Design review of an antibody Fv against an Alteromonas YqcC-like protein

The target is a YqcC-like domain-containing protein from Alteromonas: MNQANSSRHLAFINALEQLEAVMQQDGVWPDEVPNDQALKNAIGSKVPFAADCFSFEAWLAFVFIPKMRILLSQSHPIPAMQITPAAEVYLSPANQSTLSALKNIDDIASGDIG

The starting Fv, with heavy (H:) and light (L:) chains each numbered sequentially, is: VH: EVQLVQSGAEVKKPGASVKVSCKASGYTFTSYYIHWVRQAPGQGLEWIGGILPSLGVAKYRRKFQGRVTMTADTSTSTVYMELSSLRSEDTAVYYCTRTLLNILRIAFDYWGQGTLVTVSS VL: DVQVTQSPSSLSASVGDRVTITCRSSQSFFEDDNTGFLSWYLHKPGKAPQLLIYGASNRASGVPDRFSGSGSGTDFTLTISSLQPEDFATYYCLQDFTAFYTFGQGTKVEIK

The two are predicted to dock like this:
């Protein structure tokens, strides 16, 4: 049994679901799924957010979200994160729903109520 | 017992819209995704999209984005799928289905009875 | 979207036969034991699909022991150890890697 009934874990899972939905609504969800080699390169990147090989949107969709889902399925604690500052640099200001969803994720991860 | 009961068959002309309902009972409606899956004649199963009623957020397969809208009415425990700009290739049986309460991976454990939508001139 | 391919597309079998169906996805984004997130469904004409296996290997409630699933990464297998008359149907796998879910194209199991 995973930690789905933990209040903070449930809030984080819901925040990930919201992020996926609003990325689609904002038109920032990537058109193509990376092949295995491209994904391995992004996962192994030493550059924050894999900026040397992925767009920020691709990193969210194919690295960040899947990694968080796997960690939560294994009942790991929610790791500390600060994604919002990078999002404000890499995403268009027009992507307000995506930016708000990322801020909520950061707040939940820091222990703030999301 | 868990039940998903769908609205009846529809016959539509090209260019029209259809709205199919899926009324849930026997479980906590807001805690589970409801997804829509269709099967056109002679074809396999095709996922259309899903909605989480507690948040009112929906995700759609790209080919349906812009033509499909999913909504939930928590007061009646009912999900709706509306598909617009219908074409003959949208003729299919449309199923609603519920996920297992496995928040991180999807398996569809209960299904509605299906709704035949026929699109013809 | 992730490509999901089943093999074979169809097969003919007799009651009592052992049947094996495979499902291959185009992606294996994470190479650990949790990459087995795949489910199997049985579908008969005129009826709703029925969940058989979830999480690659877990039988859904009420599903007989003759159904088993295995695999990880990109390669998954559904095995029916001894076909029964009610098992002649089309079988589908479902991969949920990116939250935009993809069914395999289906495997039709017919009476020989």
């Amino acid at each position: 049994m995973n930690q789905a009934n933990s209040s903070r874990h449930l809030a984080f899972i819901n925040a990930l679901e919201q992020l996926e939905a609003v990325m689609q609504q904002d038109g920032v969800w990537p058109d193509e799924v990376p092949n295995d080699q491209a994904l391995k390169n992004a996962i192994g990147s030493k550059v924050p957010f894999a900026a040397d090989c992925f767009s920020f949107e691709a990193w969210l969709a194919f690295v960040f979200i899947p990694k968080m889902r796997i960690l939560l399925s294994q009942s790991h604690p929610i790791p500390a994160m600060q994604i919002t500052p990078a999002a404000e640099v890499y995403l268009s200001p027009a992507n307000q729903s995506t930016l708000s969803a990322l801020k909520n994720i950061d707040d939940i991860a820091s222990g703030d109520i999301g | 017992e868990v039940q998903l009961v769908q609205s009846g068959a529809e016959v539509k002309k090209p260019g029209a819209s259809v709205k199919v309902s899926c009324k849930a009972s026997g479980y906590t409606f807001t805690s589970y995704y409801i997804h829509w899956v269709r099967q056109a004649p002679g074809q396999g199963l095709e996922w259309i999209g899903g909605i989480l009623p507690s948040l009112g957020v929906a995700k759609y397969r790209r080919k349906f984005q812009g033509r499909v809208t999913m909504t939930a009415d928590t007061s009646t425990s009912t999900v709706y799928m509306e598909l617009s700009s219908l074409r003959s290739e949208d003729t299919a049986v449309y199923y609603c289905t519920r996920t297992l309460l496995n928040i991180l991976r999807i398996a569809f454990d209960y299904w509605g009875q299906g709704t035949l939508v026929t699109v013809s001139s | 979207d992730v490509q999901v391919t089943q093999s074979p597309s169809s097969l003919s079998a007799s009651v009592g036969d052992r049947v094996t169906i495979t499902c291959r996805s185009s992606q294996s984004f994470f190479e650990d034991d949790n990459t087995g997130f795949l489910s199997w469904y049985l579908h008969k004409p005129g009826k709703a699909p029925q969940l058989l296996i979830y999480g690659a290997s877990n039988r859904a409630s009420g599903v007989p022991d003759r159904f088993s699933g295995s695999g990880s990464g990109t390669d998954f297998t559904l095995t029916i150890s001894s076909l029964q008359p009610e098992d002649f149907a089309t079988y589908y796998c479902l991969q949920d890697f990116t939250a935009f879910y993809t069914f395999g194209q289906g495997t039709k199991v017919e009476i020989k």

Every structure and binding effect described here is a computational prediction, not a measurement.

The first design makes the mutations H:V57L and L:A99R, and predicted affinity declines from that of the starting sequence. In CDR-L3, the arginine keeps alanine's contact with target E20 and adds a salt bridge to it, while in CDR-H2 the leucine rests on target Q24 instead of A21. The pose shifts, however, and H:Y33 and H:K59 lose their packing along the target helix bearing E17, E20 and A21. The new charge pair probably cannot repay that poorer fit. The start remains the parent sequence, the best so far and the base for further mutations.

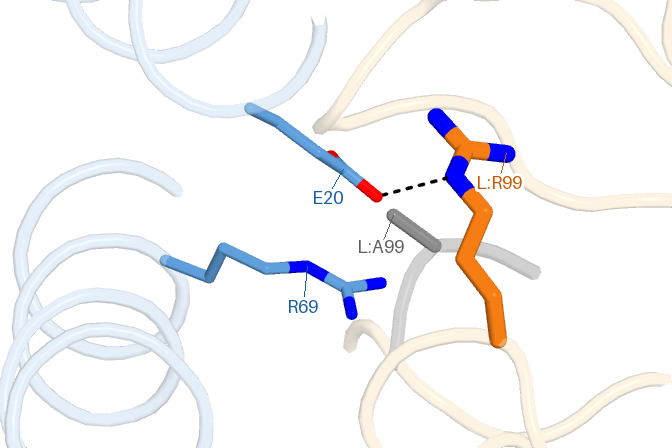
L:A99R is shown near target E20 and R69, with the old side chain gray, the new one orange and target residues blue. Each close-up shows one of several predicted models, with close polar atoms joined by dashes; the discussion ignores those that don't recur across predictions.

Under H:L55Y, H:L104E and L:A99H, predicted binding is far worse. In the parent sequence, H:L55 in CDR-H2 grazes target N14 and Q18, H:L104 in CDR-H3 lies against target R69 and S73, and L:A99 meets target E20. The variant cannot be placed reliably, so its contacts are unknown. Crowding by the new rings, or a charge replacing a packed leucine, could be responsible.

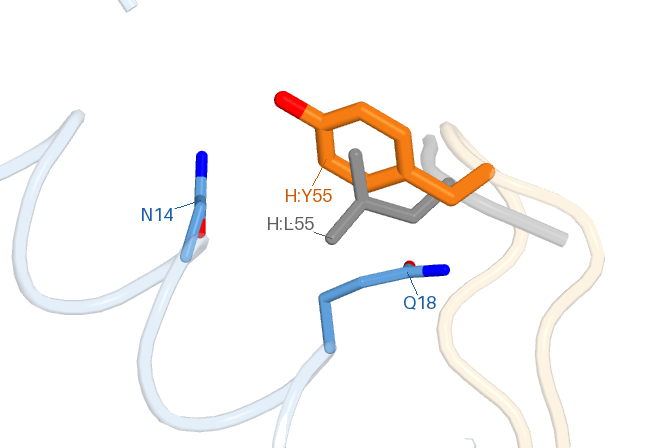
H:L55Y is laid onto the parent's pose beside target N14 and Q18.

Combining H:V57Q, H:I103R and L:T98N greatly weakens modelled binding. The original side chains, in CDR-H2, CDR-H3 and CDR-L3, rest on target A21, I13 and F62, respectively, and no dependable complex emerges with their replacements. Each mutation puts a more polar residue opposite a nonpolar partner, a plausible mismatch, though the cost cannot be assigned to any one of them.

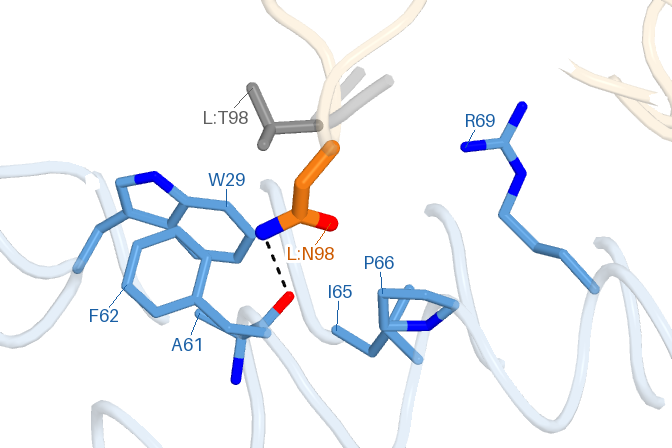
L:T98N is shown with target W29, F62, P66 and R69.

The next design carries H:I103M, H:L104E and L:T98F. Expected affinity worsens sharply. The parent's contacts here are with target I13, with R69 and S73, and with F62, respectively, and the variant has no clear pose to compare. H:L104E has now appeared in two large losses despite the nearby target arginine, which casts suspicion on it without isolating it.

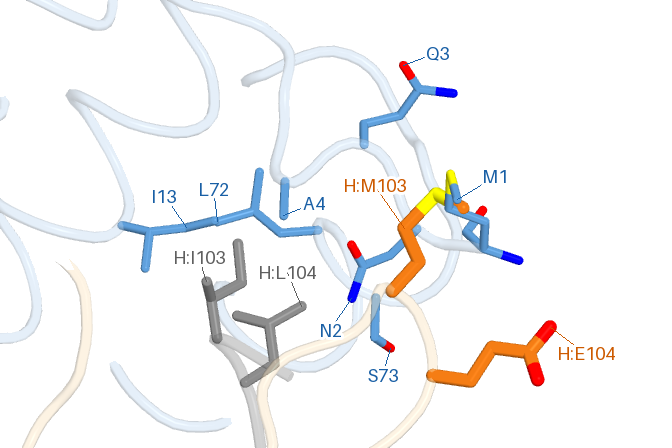
H:I103M and H:L104E are overlaid on the parent's pose with the target's N-terminal residues, I13, L72 and S73.

For H:R105V with L:F100V, predicted affinity shows a steep decline from the parent sequence. H:R105 in CDR-H3 has no consistent partner on the target, whereas the L:F100 ring in CDR-L3 lies against target Q24 and W29. The variant's placement is uncertain. Valine may be too short to fill the ring's space, although removing the arginine could also matter through loop shape or charge.

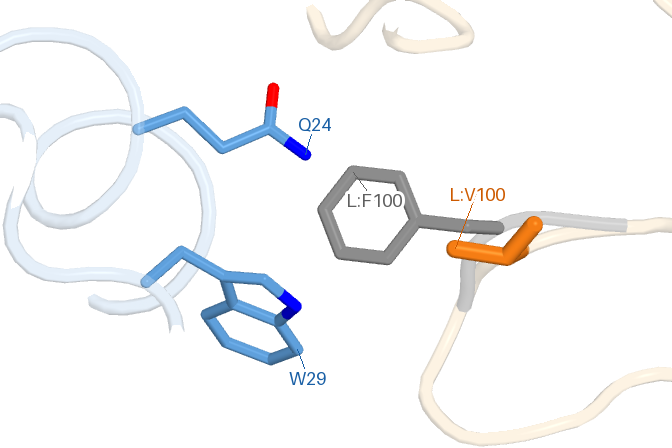
L:F100V is shown beside target Q24 and W29.

Under L:F30S and L:F100R, computed binding is much worse. L:F30 in CDR-L1 sits among target I43, P66, K67 and I70, a largely hydrophobic patch that a small, polar serine could hardly cover. Arginine at L:100 meanwhile brings a charge to the spot beside target Q24 and W29. No trustworthy pose results, and the loss of either ring could account for that.

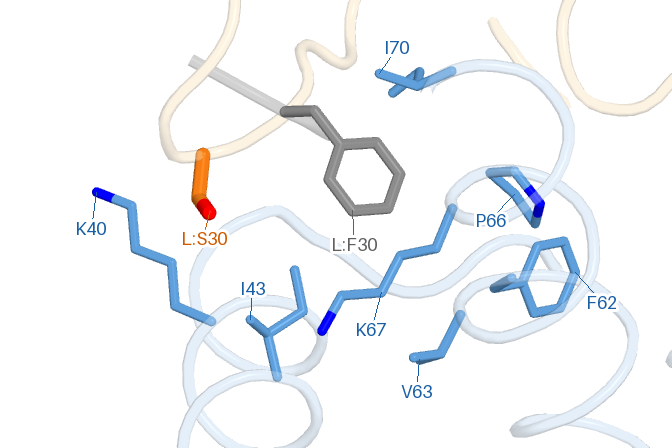
L:F30S is laid onto the parent's pose among target I43, P66, K67 and I70.

Pairing H:L55N with H:I103E leaves predicted binding about as it is. The asparagine only brushes target Q18, and the glutamate keeps just a marginal contact with target I13, where isoleucine packed. Elsewhere, L:F37, L:D96 and L:F97 engage target R69, while some contacts with target E20, D36 and F62 are lost. These changes may offset one another, and isoleucine at H:103 appears dispensable. Neither mutation is kept.

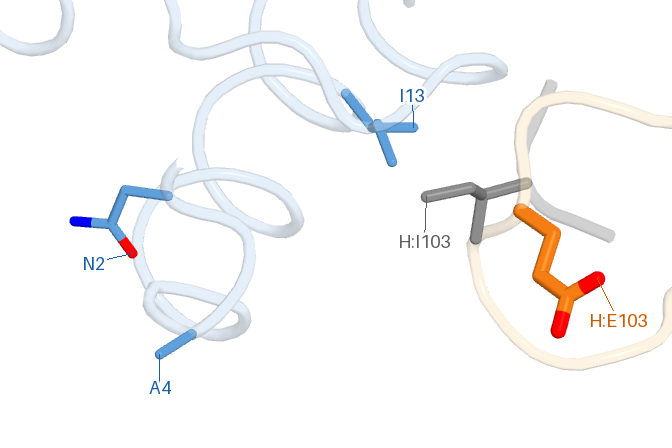
H:I103E is shown with target N2, A4 and I13.

Another design joins H:L55N to L:T98S. Modelled affinity is roughly maintained. This time the asparagine hydrogen bonds to target Q18, as does H:Y33, but serine, lacking threonine's methyl group, gives up the packing on target F62 and merely grazes R69. L:F37 and L:D96 again reach target R69, and H:K59 stops packing against target E20. Both mutated positions seem to tolerate these modest polar replacements, and the parent sequence stays unchanged.

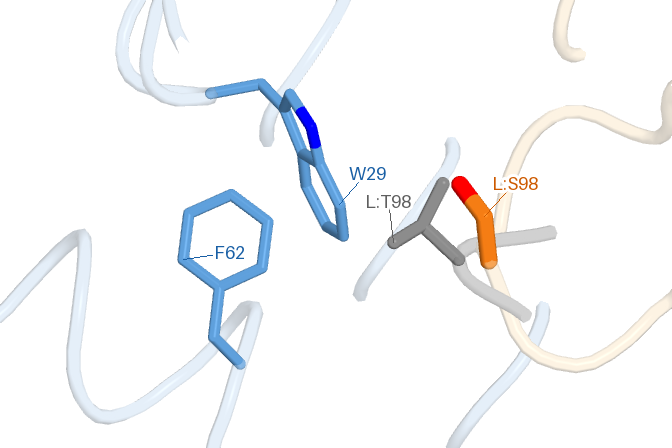
L:T98S is shown near target W29 and F62.

With L:F29Y and L:N34R, both in CDR-L1, expected affinity falls far below that of the parent sequence. L:F29 nestles against target V33 and L39, while L:N34 makes no lasting contact. The variant settles into no convincing arrangement. Tyrosine adds only a hydroxyl, but burying one among nonpolar side chains can be costly; alternatively, the arginine may disturb the loop.

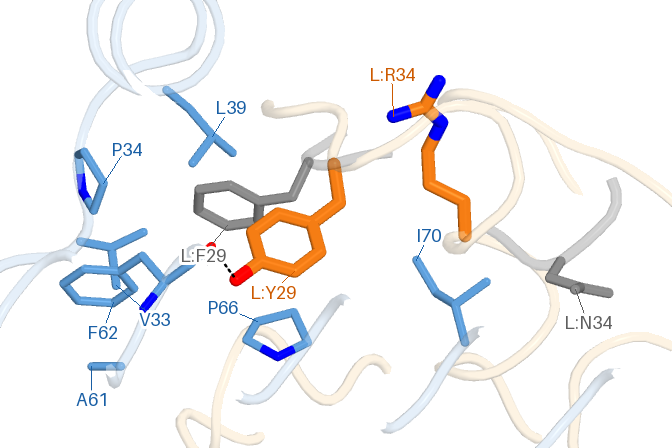
L:F29Y and L:N34R are shown with target V33, P34, L39, F62 and I70.

Under H:L55P and H:K59A, both in CDR-H2, predicted binding is far worse. H:K59 forms salt bridges with target E17 and E20 and lies along E20 and A21, and alanine has neither its charge nor its reach. H:L55 scarcely meets the target, yet proline there could distort the loop backbone. With both mutations made together and no reliable pose, either explanation remains open.

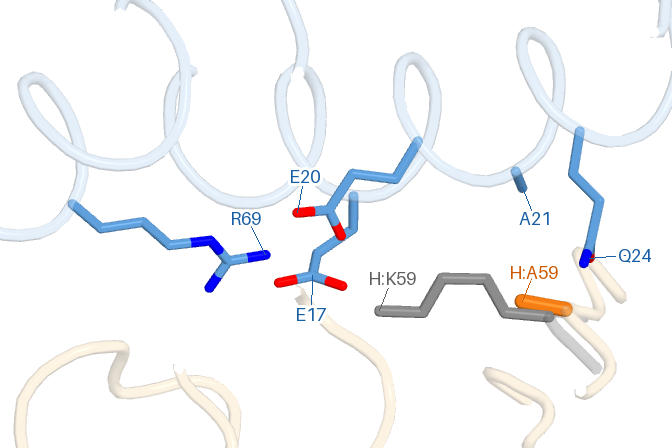
H:K59A is overlaid on the parent's pose near target E17, E20, A21 and Q24.

Introducing L:D32R, L:N34S and L:F100R severely weakens computed binding. The two CDR-L1 positions have no persistent target contact in the parent, so the only direct contact replaced is that of L:F100 with target Q24 and W29. The new complex is too uncertain to read. Every design replacing this phenylalanine has fared badly, which suggests the ring matters, although it is never changed alone.

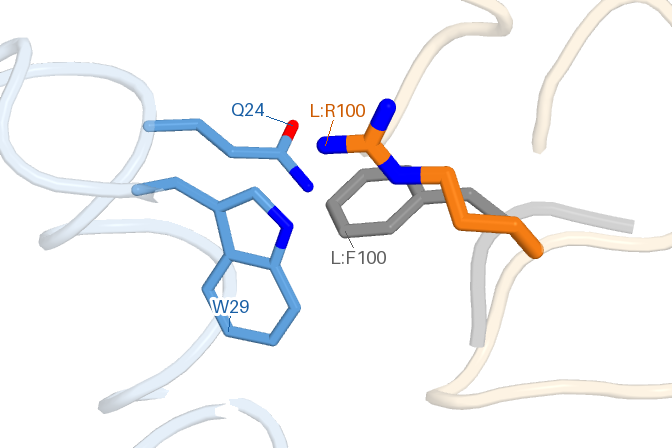
L:F100R is shown beside target Q24 and W29.

The next design makes H:L101Q and H:I103P in CDR-H3. Predicted affinity improves. Proline keeps isoleucine's contact with target I13 and also reaches L10, while neither leucine nor glutamine at H:101 engages the target consistently. H:K59 loses its packing on target E20. Wider hydrophobic contact and a stiffer loop are plausible reasons for the gain, though an indirect contribution from the glutamine cannot be excluded. Both mutations pass into the new parent sequence.

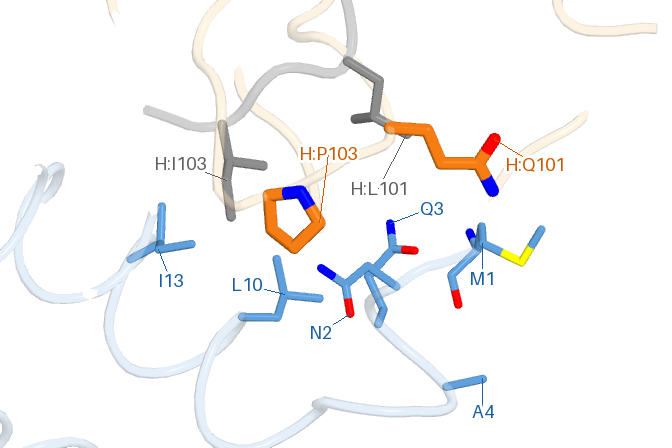
H:I103P and H:L101Q are shown with the target's N-terminal residues, L10 and I13.

For H:Y33W, H:R105G and L:G36P, modelled affinity shows a large improvement over that parent. In CDR-H1, tryptophan retains tyrosine's packing on target E17, extends it to Q18 and hydrogen bonds to N14, as suits a broad ring with its own donor. In CDR-L1, proline rests on target S73, where glycine had no regular contact. H:105 stays peripheral, skimming target R69 instead of S73.

Elsewhere, H:L52, H:K59 and L:T35 gain packing on target Q18, E17 and I70, respectively, while L:Q27 loses a hydrogen bond to the backbone of target P34 and L:T98 leaves target F62. The Fv appears to fit more closely against both helices, though the credit belongs to the set. All three mutations are carried forward.

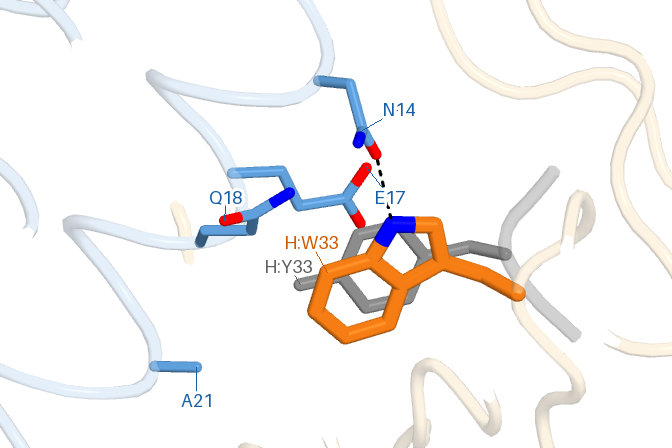
H:Y33W is shown with target N14, E17, Q18 and A21.

Under H:K59H, L:D33W and L:F37I, expected binding is far worse than for the updated parent. There, H:K59 bridges target E17 and E20, L:D33 touches target I70 and makes a backbone hydrogen bond to Q74, and L:F37 covers target R69, I70 and S73. The variant yields no credible pose. A shorter, mostly neutral histidine is unlikely to preserve the salt bridges, and the two CDR-L1 mutations may spoil the fit around target I70.

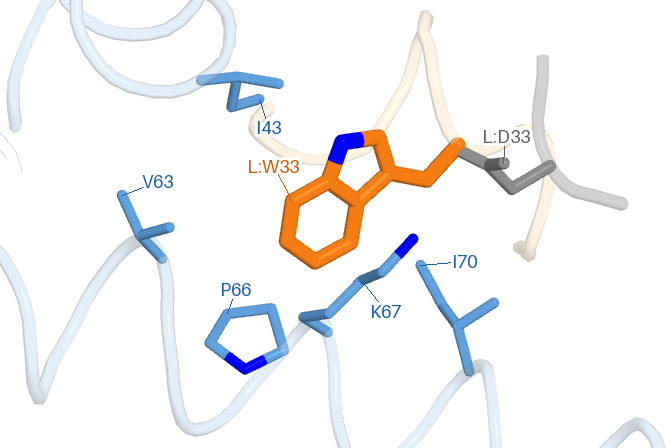
L:D33W is shown with target I43, V63, P66, K67 and I70.

Making the reversion H:W33Y together with L:D96E weakens predicted binding. Tyrosine still lies on target E17 but lacks the hydrogen bond to N14 and the packing on Q18. In CDR-L3, glutamate keeps the salt bridge to target R69, but the backbone hydrogen bond is gone and the longer side chain brings its negative charge near target E17. Other contacts shift in both directions. The result fits a preference for tryptophan at H:33, though charge repulsion could also explain it. Neither mutation is kept.

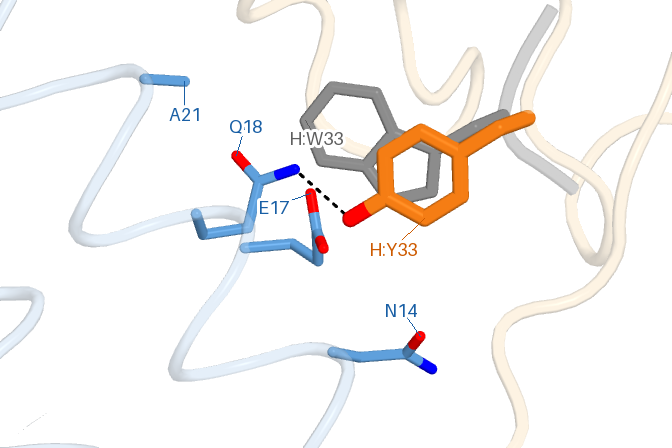
H:W33Y is shown with target N14, E17, Q18 and A21.

The best design overall, predicted to bind far better than the start, carries H:Y33W, H:L101Q, H:I103P, H:R105G and L:G36P: VH: EVQLVQSGAEVKKPGASVKVSCKASGYTFTSYWIHWVRQAPGQGLEWIGGILPSLGVAKYRRKFQGRVTMTADTSTSTVYMELSSLRSEDTAVYYCTRTLQNPLGIAFDYWGQGTLVTVSS VL: DVQVTQSPSSLSASVGDRVTITCRSSQSFFEDDNTPFLSWYLHKPGKAPQLLIYGASNRASGVPDRFSGSGSGTDFTLTISSLQPEDFATYYCLQDFTAFYTFGQGTKVEIK

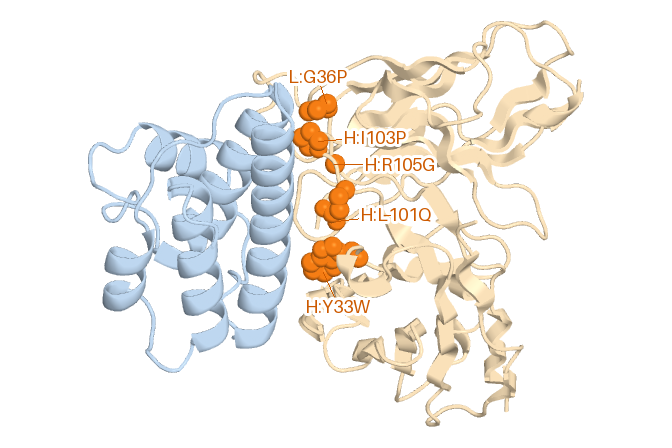
The whole final complex is shown with the target pale blue, the binder pale orange and the side chains that differ from the start as orange spheres.

The predictions favor a binder that grips two target helices and the neighbouring loop, although each positional preference is inferred from mutations made in groups. Along the target helix from L10 to Q24, they favor tryptophan at H:33 against N14, E17 and Q18, lysine at H:59 for the acidic E17 and E20, and phenylalanine at L:100 against Q24 and W29. Phenylalanines at L:29 and L:30 cover the hydrophobic surface that includes target V33, L39, P66 and I70. Around target R69 and S73, the favored arrangement has nonpolar packing from L:P36, L:F37 and H:L104, with the short acidic L:D96 paired to the arginine. In CDR-H3, the best design has proline at H:103 with glutamine at H:101 and glycine at H:105, though none is a main contact in the final complex.

The predictions leave room for asparagine at H:55 and serine at L:98, at least in the starting background. They disfavor designs that replace the light-chain phenylalanines, remove the charge at H:59, put glutamate at H:104 or L:96, or enlarge H:57 and L:99, even where a new salt bridge forms.